Antibody edits against a Streptomyces pyridoxamine 5'-phosphate oxidase family protein

Target sequence: MSRATVELPAGTRAFLTSPRTATLTTLRPDGTPHVTPVHFTFDATTGLVRVTTRAAARKARNVSAGGPAARVALCQADGFRWVTLEGRAAVTDDPACLAEAVRRYTARYRTAPPTPLDLVVVEIAVDRVLSLNL

Starting antibody Fv: VH: QVQLQQSGSEMARPGASVKLPCKASGDFIAFHSLHWVKQRHGHGPEWIGNIHPREGKTNYAEKFKNKVTLTVDRSSRTVYMHLSRLTSEDSAVYYCTRRDRFSPTTYWGQGTSLTVSS VL: DILMTQTPLSLPVSLGDQASISCRSSQNLQGLYGINYLEWYLQRPGQSPKLLIYKVSNRQSGVPDRFSGSGSGTDFTLKISRVEAEDLGIYYCFQRGVSPHTFGGGTKLEIK

In silico complex, binder last:
Amino acid sequence: MSRATVELPAGTRAFLTSPRTATLTTLRPDGTPHVTPVHFTFDATTGLVRVTTRAAARKARNVSAGGPAARVALCQADGFRWVTLEGRAAVTDDPACLAEAVRRYTARYRTAPPTPLDLVVVEIAVDRVLSLNL
Amino acid sequence: QVQLQQSGSEMARPGASVKLPCKASGDFIAFHSLHWVKQRHGHGPEWIGNIHPREGKTNYAEKFKNKVTLTVDRSSRTVYMHLSRLTSEDSAVYYCTRRDRFSPTTYWGQGTSLTVSS
Amino acid sequence: DILMTQTPLSLPVSLGDQASISCRSSQNLQGLYGINYLEWYLQRPGQSPKLLIYKVSNRQSGVPDRFSGSGSGTDFTLKISRVEAEDLGIYYCFQRGVSPHTFGGGTKLEIK
């Protein structure tokens, strides 16, 4: 039975609150990796990562194509310190989910994200954490 | 292949309380809000509110805030709608519904028919 | 609360006719980021509502292309190009962009 949340050490939680760019890895339908820099937010209470993007973006299409089995990885690094958050992902345009993602993004990065007409959120239910030097 | 299982019929007396289940198959907890809809015989549907099972967050239409409480039992993958201080106005079919996060699909339970009479 | 007003309340047709159902909202449904969360449902007797159209104009999987949705802002329309027997029932528009989510009063599509 998987827990709904992942418990993180205090140093790891602090590292994830700083407004840095991470990389997000998704898999194309042919199984090859797609990796791009993203802004993200992490909610330690629920274990959710949120990434705002466009519905047409490759990362969003990769997650949608993978269905319930879509797994992704998000890595934030600063020199020799890093954390990777892994989990299943889904794409949503639900209005409450969009509003929450924008709110959290704005709090973390101190500016609103881009909000195009096809705005979606990639939500990642984190179930595995890898880290070093934190 | 998410299915939402509801009880078929419930009967209650005025003034009582009732607890209506909606059990989901599949991956219920991770991403999905579950919504409840009331439909009185001969009337259109009314949105009651929702609960996000992972976050526990609830939202209610103002009309239902003092009538309805939504709760979740994550181990049994069941959301419960608690209705209190029942009157004949509460006699209706109650649907649970949810939206799929992996496709633009909406799933509806078959509905629970609640009859409140003395 | 957003009031959703449907017209007509009853729409008698012959099989093969075109049908058109109107839904008007009491305020602009264009929500955050420009999205209109306007949906159309069909409810047949004894059944739960079935989603036909989401975000104004997108057909749900399995919905025949004789169904089309259009509109923006406060005025929305569902059209059925050639009514079939399986299309009979009550149609509801529904908005889920603003809490509380609200349904229209319904339009009964029935045989003359």

The starting heavy chain lies across the target's strands around L48, R50, A90 and E123. The light chain meets the acidic loop residues D93 and D94, the helix that follows, and nearby T115 and L119. Nothing here is measured: all structures and binding effects are computational predictions.

Antibody residues are marked heavy or light and numbered sequentially along each chain; unmarked residues are the target's. Each mutant is built on and compared with the reference, the best design so far.

1. Problem: Heavy R54 (CDR-H2) touches L48 and hydrogen-bonds to the T46 backbone, heavy R101 (CDR-H3) pairs with E123, and light Y33 (CDR-L1) rests on L98, V102, T115 and L119. Does heavy R54Q/R101V with light Y33F render the binder less effective? Solution: No, it is predicted to be more effective, and becomes the reference. Heavy Q54 and light F33 keep their predecessors' contacts. The pose shifts, heavy V101 settles against V91, T92 and D93, and heavy H52 hydrogen-bonds to E123. Phenylalanine plausibly suits its largely nonpolar patch, though no edit is isolated.

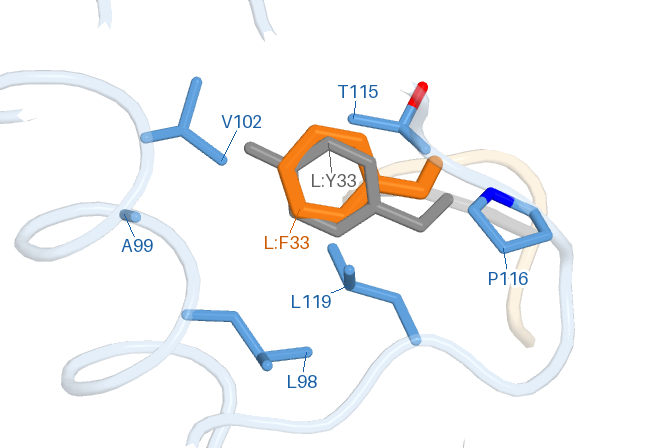
Light Y33F beside L98, V102, T115 and L119, with the old side chain gray, the new one orange and target residues blue. These views use one predicted model apiece and draw its polar contacts as dashes; a bond that most other predictions lack is treated as absent in the text.

2. Problem: Heavy F31 (CDR-H1) now contacts R88, A90 and A125, while heavy K57 (CDR-H2) has no stable partner. Does heavy F31L/K57R improve or worsen binding? Solution: It improves predicted binding, and both edits are carried forward. Heavy L31 fits against A89, A90, E123 and A125; heavy R57 only grazes A96 and E100. Leucine may suit these alanine-rich strands better than a rigid ring, but the credit cannot be divided.

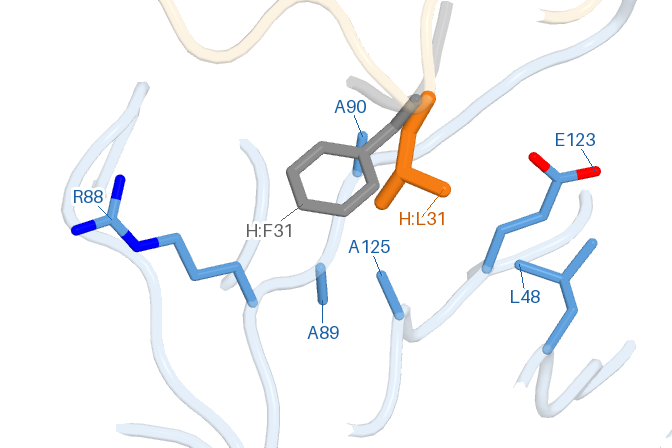
Heavy F31L near R88, A89, A90, E123 and A125.

3. Problem: Heavy L31 covers those strands. In CDR-L1, light G34 skims L117, and light Y37 touches P95 and hydrogen-bonds to the D93 backbone. Does heavy L31N with light G34I/Y37L leave affinity intact? Solution: No, predicted affinity drops. Heavy N31 hydrogen-bonds to the E123 backbone but leaves the alanines. Light I34 reaches D93 and L98, while light L37 keeps only P95. The lost nonpolar cover and tyrosine hydrogen bond may outweigh the gains.

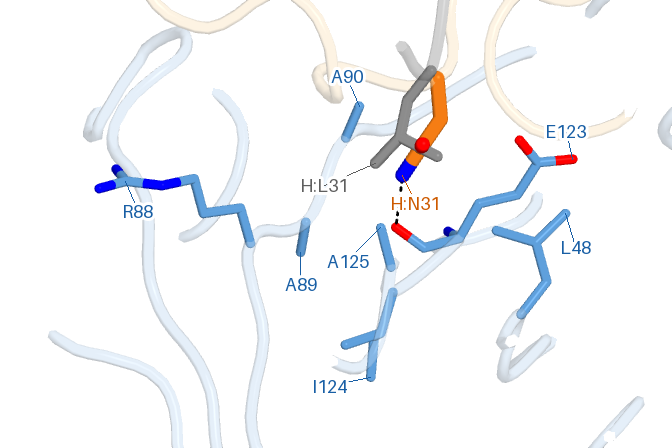
Heavy L31N near A89, A90, E123 and A125.

4. Problem: Heavy V101 sits against T92 and D93, and light R96 (CDR-L3) now forms a salt bridge with D93. Would heavy V101R with light R96E make binding worse or better? Solution: Worse, in the prediction. The pose shifts and heavy R101 pairs with D94, but light E96 finds no lasting contact. The new bridge apparently cannot offset putting a negative charge near the acidic loop.

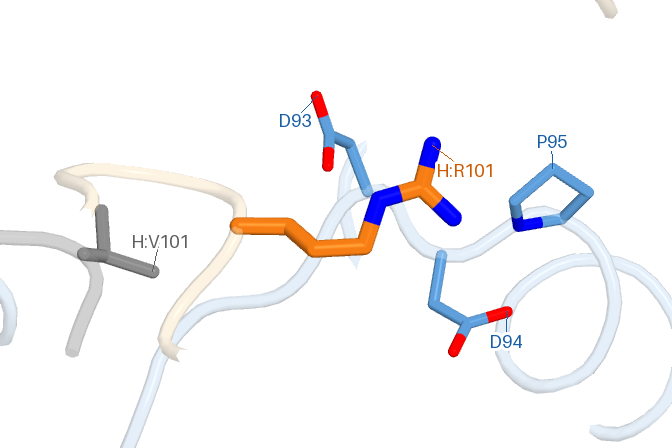
Heavy V101R near D93, D94 and P95, with the old binder laid onto the new pose.

5. Problem: Light F33 spans L98, A99, V102, T115 and L119, and light G34 brushes L117. After light F33L/G34S, how well does the binder bind? Solution: Probably about as well as before, by prediction, so the reference stays. Light L33 retains only T115 and L119, light S34 has no regular partner, and light Y37 loses its hydrogen bond. Heavy H52 gains packing against E123, but the contacts do not really explain this tolerance.

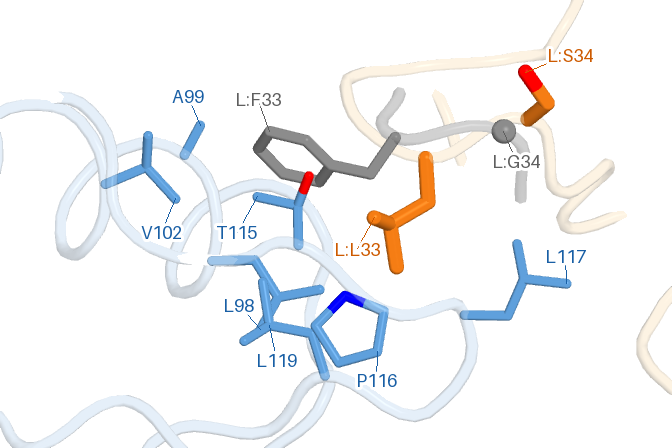
Light F33L/G34S near L98, V102, T115, L117 and L119.

6. Problem: Heavy F28 (CDR-H1) leans on P68, R88 and A125. Does heavy F28E render the binder less effective? Solution: No, it is modelled as about equally effective and is not kept. Glutamate holds only P68 and forms no bridge with R88, so the ring's packing seems dispensable.

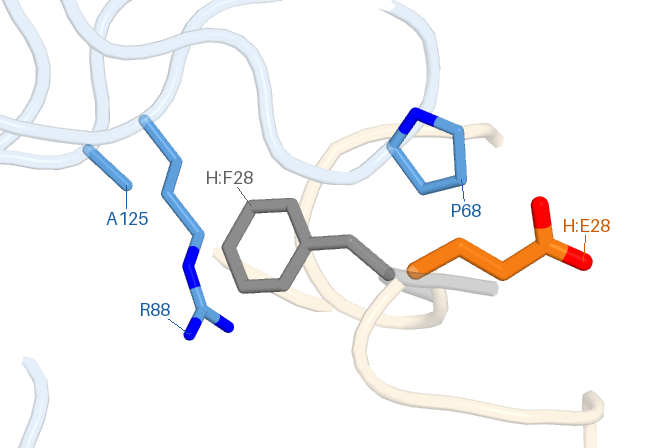
Heavy F28E near P68, R88 and A125.

7. Problem: Heavy R57 lies just within reach of A96 and E100. Does heavy R57S improve or worsen binding? Solution: Neither; the prediction looks neutral, and arginine stays. Serine makes no persistent contact, and light K55 loses its bridge to D93. This hints that heavy F31L mattered more in mutant 2.

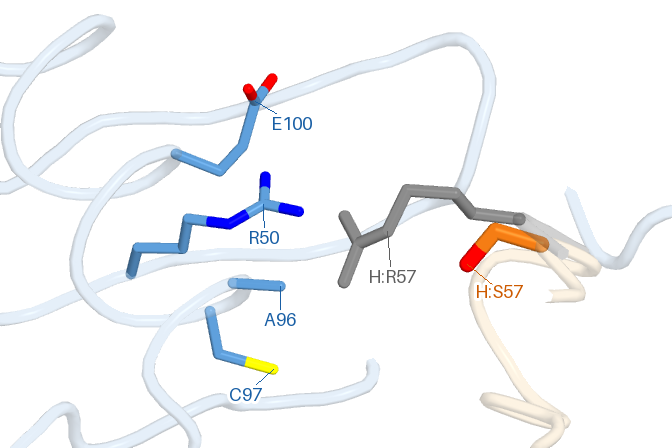
Heavy R57S near A96 and E100.

8. Problem: In CDR-H3, heavy F102 contacts A55, A60, S64 and V91, while heavy S103 has no stable partner. Does heavy F102S/S103R leave affinity intact? Solution: Predicted affinity actually increases, giving a new reference. Heavy S102 merely brushes S64, and heavy R103 makes no steady contact. Light K55 trades its D93 bridge for a hydrogen bond to the L117 backbone. These contacts leave the gain unexplained, though extra positive charge might suit this acidic site.

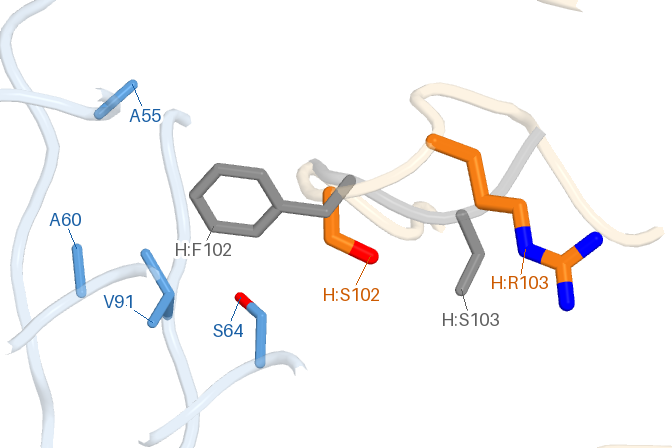
Heavy F102S/S103R near A55, A60, S64 and V91.

9. Problem: Light R96 still pairs with D93. Would light R96E alone make binding worse or better? Solution: Much worse, as computed. Glutamate scarcely reaches P95, and new bridges from heavy R99 and light K55 to D93 do not rescue it. Repulsion from D93 and D94 is the likely cause, consistent with mutant 4.

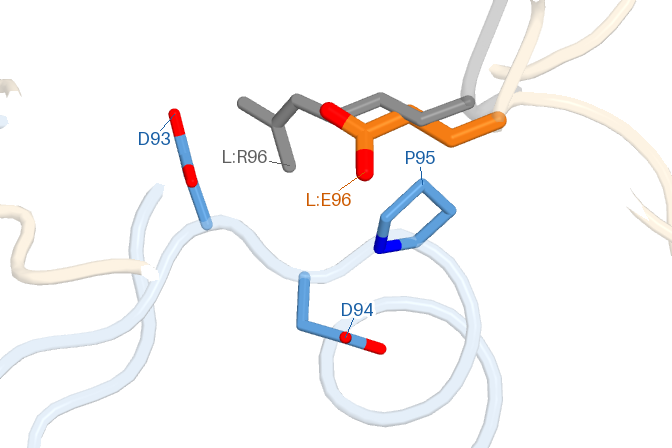
Light R96E near D93, D94 and P95.

10. Problem: Heavy S33 (CDR-H1) only grazes D94 and C97. After heavy S33K, how well does the binder bind? Solution: It is expected to bind better, and becomes the reference. Lysine lies against both residues and forms a salt bridge with D94; heavy L31 adds I124, and light K55 regains D93. Lysine's length and charge probably let it engage an aspartate that serine hardly reaches.

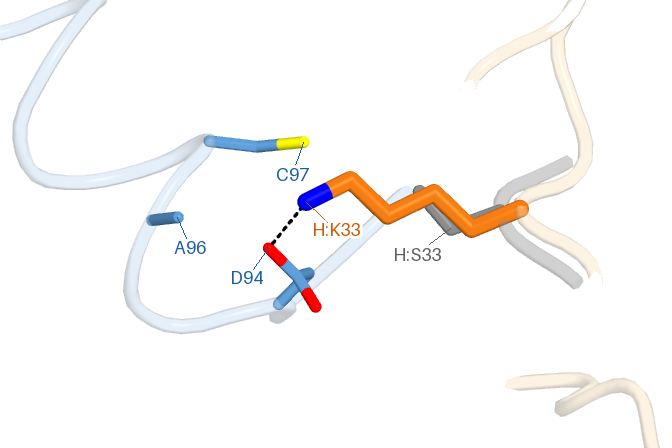
Heavy S33K near D94, A96 and C97.

11. Problem: Heavy P53 (CDR-H2) skims S2, and light F33 covers the patch around L98, V102 and L119. Does heavy P53L with light F33T render the binder less effective? Solution: Yes, less effective in the model. Heavy L53 has no regular partner. Light T33 touches T115, P116 and L119 but leaves the helix, which light L32 partly takes over. Light L33 left the helix without evident cost in mutant 5, so threonine's polarity or the loss of proline's rigidity may matter more.

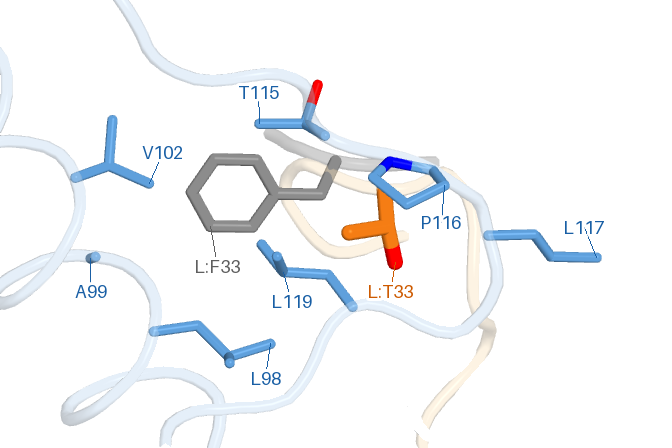
Light F33T near L98, V102, T115, P116 and L119.

12. Problem: Heavy R57 brushes E100, and light I35 (CDR-L1) lightly touches L98 and L117. Does heavy R57T with light I35R improve or worsen binding? Solution: It greatly worsens predicted binding, and no pose is reliable enough to read contacts from. Since heavy R57S was tolerated, suspicion falls on placing a bulky, charged arginine beside the target's leucines, though that edit is not tested alone.

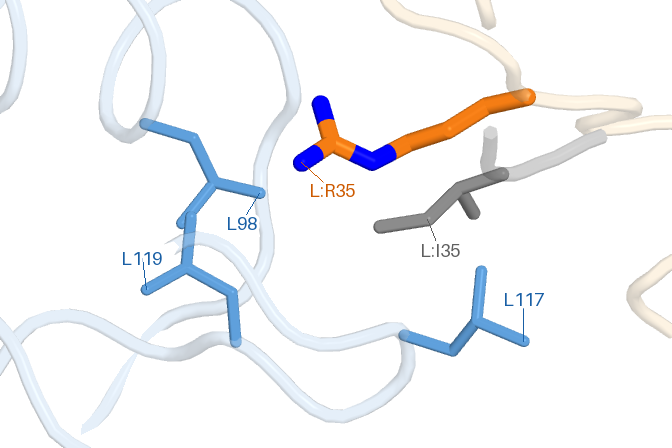
Light I35R near L98, L117 and L119, with the mutant laid onto the earlier design's pose.

13. Problem: Heavy D27 (CDR-H1), initially paired with R88, now only grazes it and P68. Does heavy D27V leave affinity intact? Solution: Yes, predicted affinity is essentially intact, and the reference stays. Valine just brushes P68, while heavy F28 picks up A125. This edge of the interface appears not to need the charge.

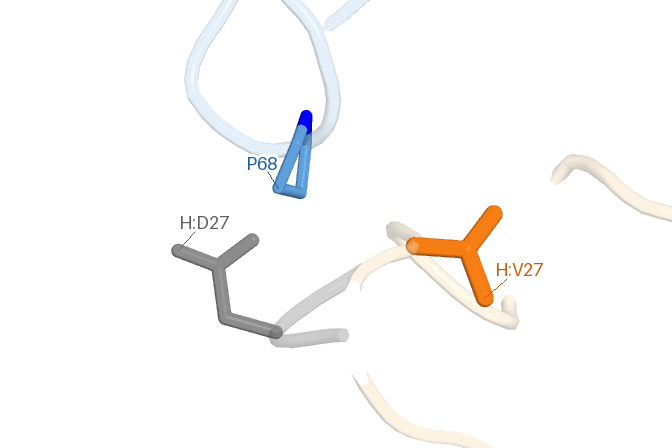
Heavy D27V near P68, with the old binder laid onto the new pose.

14. Problem: Heavy L31 covers the strands around A90 and A125, heavy E55 (CDR-H2) touches T46 and L48 and pairs with R50, and light K55 (CDR-L2) pairs with D93. Would heavy L31D/E55N with light K55N make binding worse or better? Solution: Far worse, by prediction, and the pose is different. Heavy D31 lands on V91, heavy N55 skims A90, and light N55 skims L117. Losing the salt bridges while bringing an acid toward E123 plausibly dislodges the binder, but the effects cannot be separated.

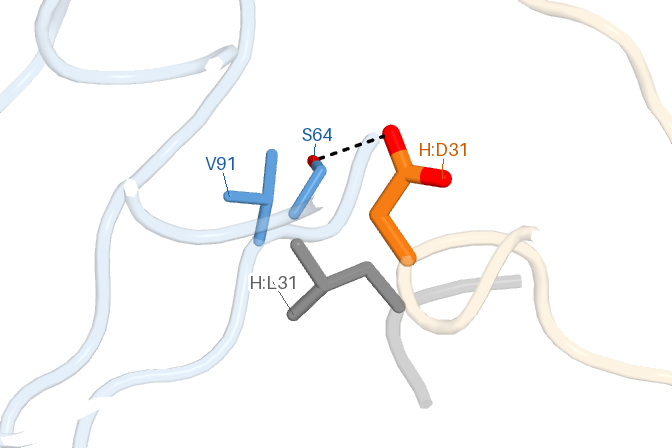
Heavy L31D near S64 and V91, with the old binder laid onto the new pose.

15. Problem: Heavy Q54 hydrogen-bonds to the T46 backbone and rests on L48 and A125. After the reversion heavy Q54R, how well does the binder bind? Solution: About as well as before, in the model, so glutamine stays. Arginine keeps those contacts and adds hydrogen bonds to the A4 and V126 backbones, while heavy L31 loses I124. The cost of immobilizing a long side chain may cancel the extra bonds.

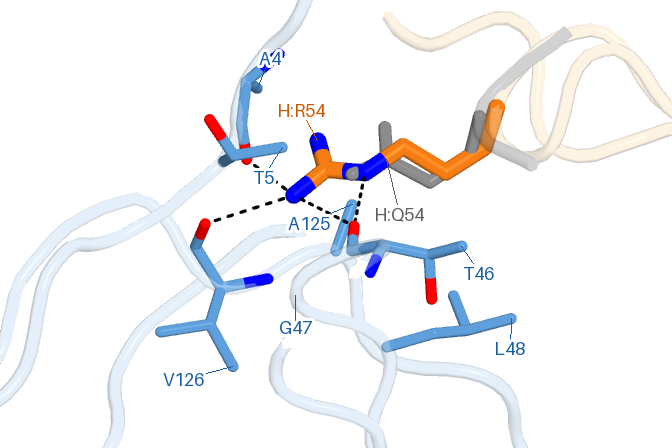
Heavy Q54R near A4, T46, L48, A125 and V126.

16. Problem: Light I35 sits loosely by L98 and L117, and light G97 (CDR-L3) grazes P95. Does light I35F/G97F render the binder less effective? Solution: Yes, it is predicted to be less effective. Light F35 presses against L117, light F97 still hardly meets P95, and light F33 loses A99. The rings may crowd the loops, or glycine's flexibility may be missed.

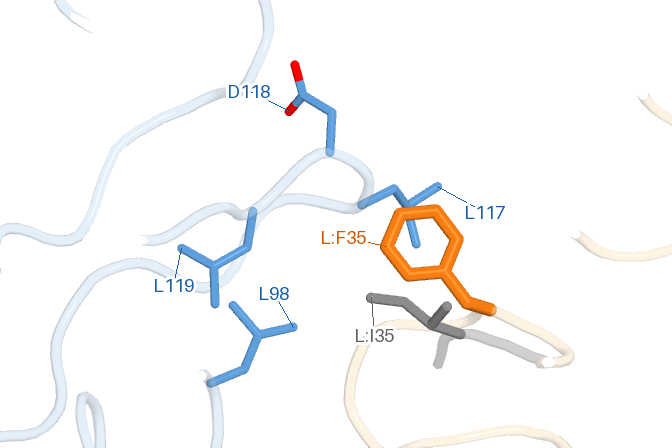
Light I35F near L98, L117 and L119.

17. Problem: Heavy L31 contacts A89, A90, E123, I124 and A125, and light Y37 holds P95 and the D93 backbone. Does heavy L31P with light Y37K improve or worsen binding? Solution: It sharply worsens predicted binding. Heavy P31 keeps all but I124. Light K37 touches D93 without a salt bridge, losing P95 and the hydrogen bond, and light K55 loses its bridge too. Proline may strain CDR-H1, and lysine seems a poor stand-in for tyrosine; either could be responsible.

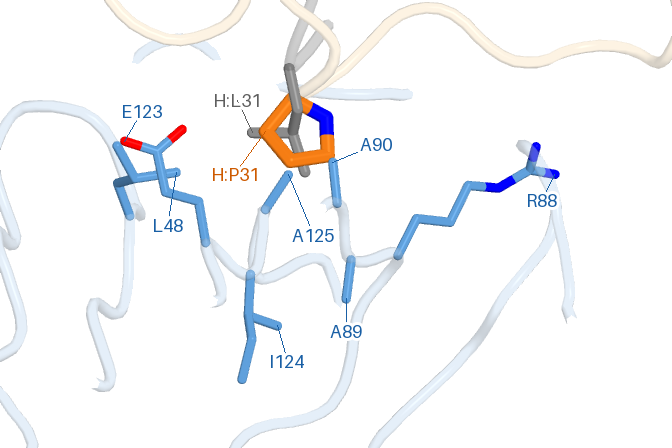
Heavy L31P near A89, A90, E123, I124 and A125.

The best design is mutant 10, carrying heavy F31L/S33K/R54Q/K57R/R101V/F102S/S103R and light Y33F. It is predicted to bind far better than the start, with a confidently modelled interface.

Final sequence: VH: QVQLQQSGSEMARPGASVKLPCKASGDFIALHKLHWVKQRHGHGPEWIGNIHPQEGRTNYAEKFKNKVTLTVDRSSRTVYMHLSRLTSEDSAVYYCTRRDVSRPTTYWGQGTSLTVSS VL: DILMTQTPLSLPVSLGDQASISCRSSQNLQGLFGINYLEWYLQRPGQSPKLLIYKVSNRQSGVPDRFSGSGSGTDFTLKISRVEAEDLGIYYCFQRGVSPHTFGGGTKLEIK

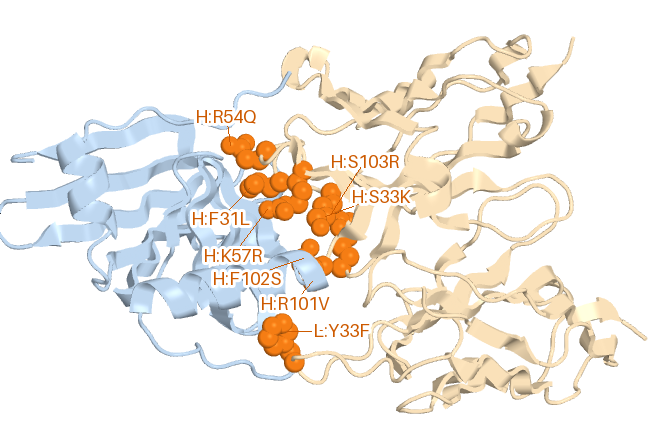
The final complex, with the target pale blue, the binder pale orange and side chains that differ from the start as orange spheres.

For this target, the predictions most clearly favor positive side chains at the acidic loop: heavy K33 against D94 and light R96 against D93, each supported by a single edit. Combined edits suggest keeping leucine at heavy 31 over the alanine-rich strands, glutamate at heavy 55 facing R50, and tyrosine at light 37 by P95 and the D93 backbone. Light 33 appears to want a sizeable nonpolar residue, phenylalanine or leucine. Heavy 54 accepts glutamine or arginine as a backbone hydrogen-bond donor, while heavy 27, 28 and 57 tolerate the changes tried.

The predictions argue against an acid at light 96 and, less certainly, against polar residues or proline at heavy 31 and bulky replacements at light 35. Added contacts alone do not guarantee better predicted binding; matching the local charge and shape seems to count for more.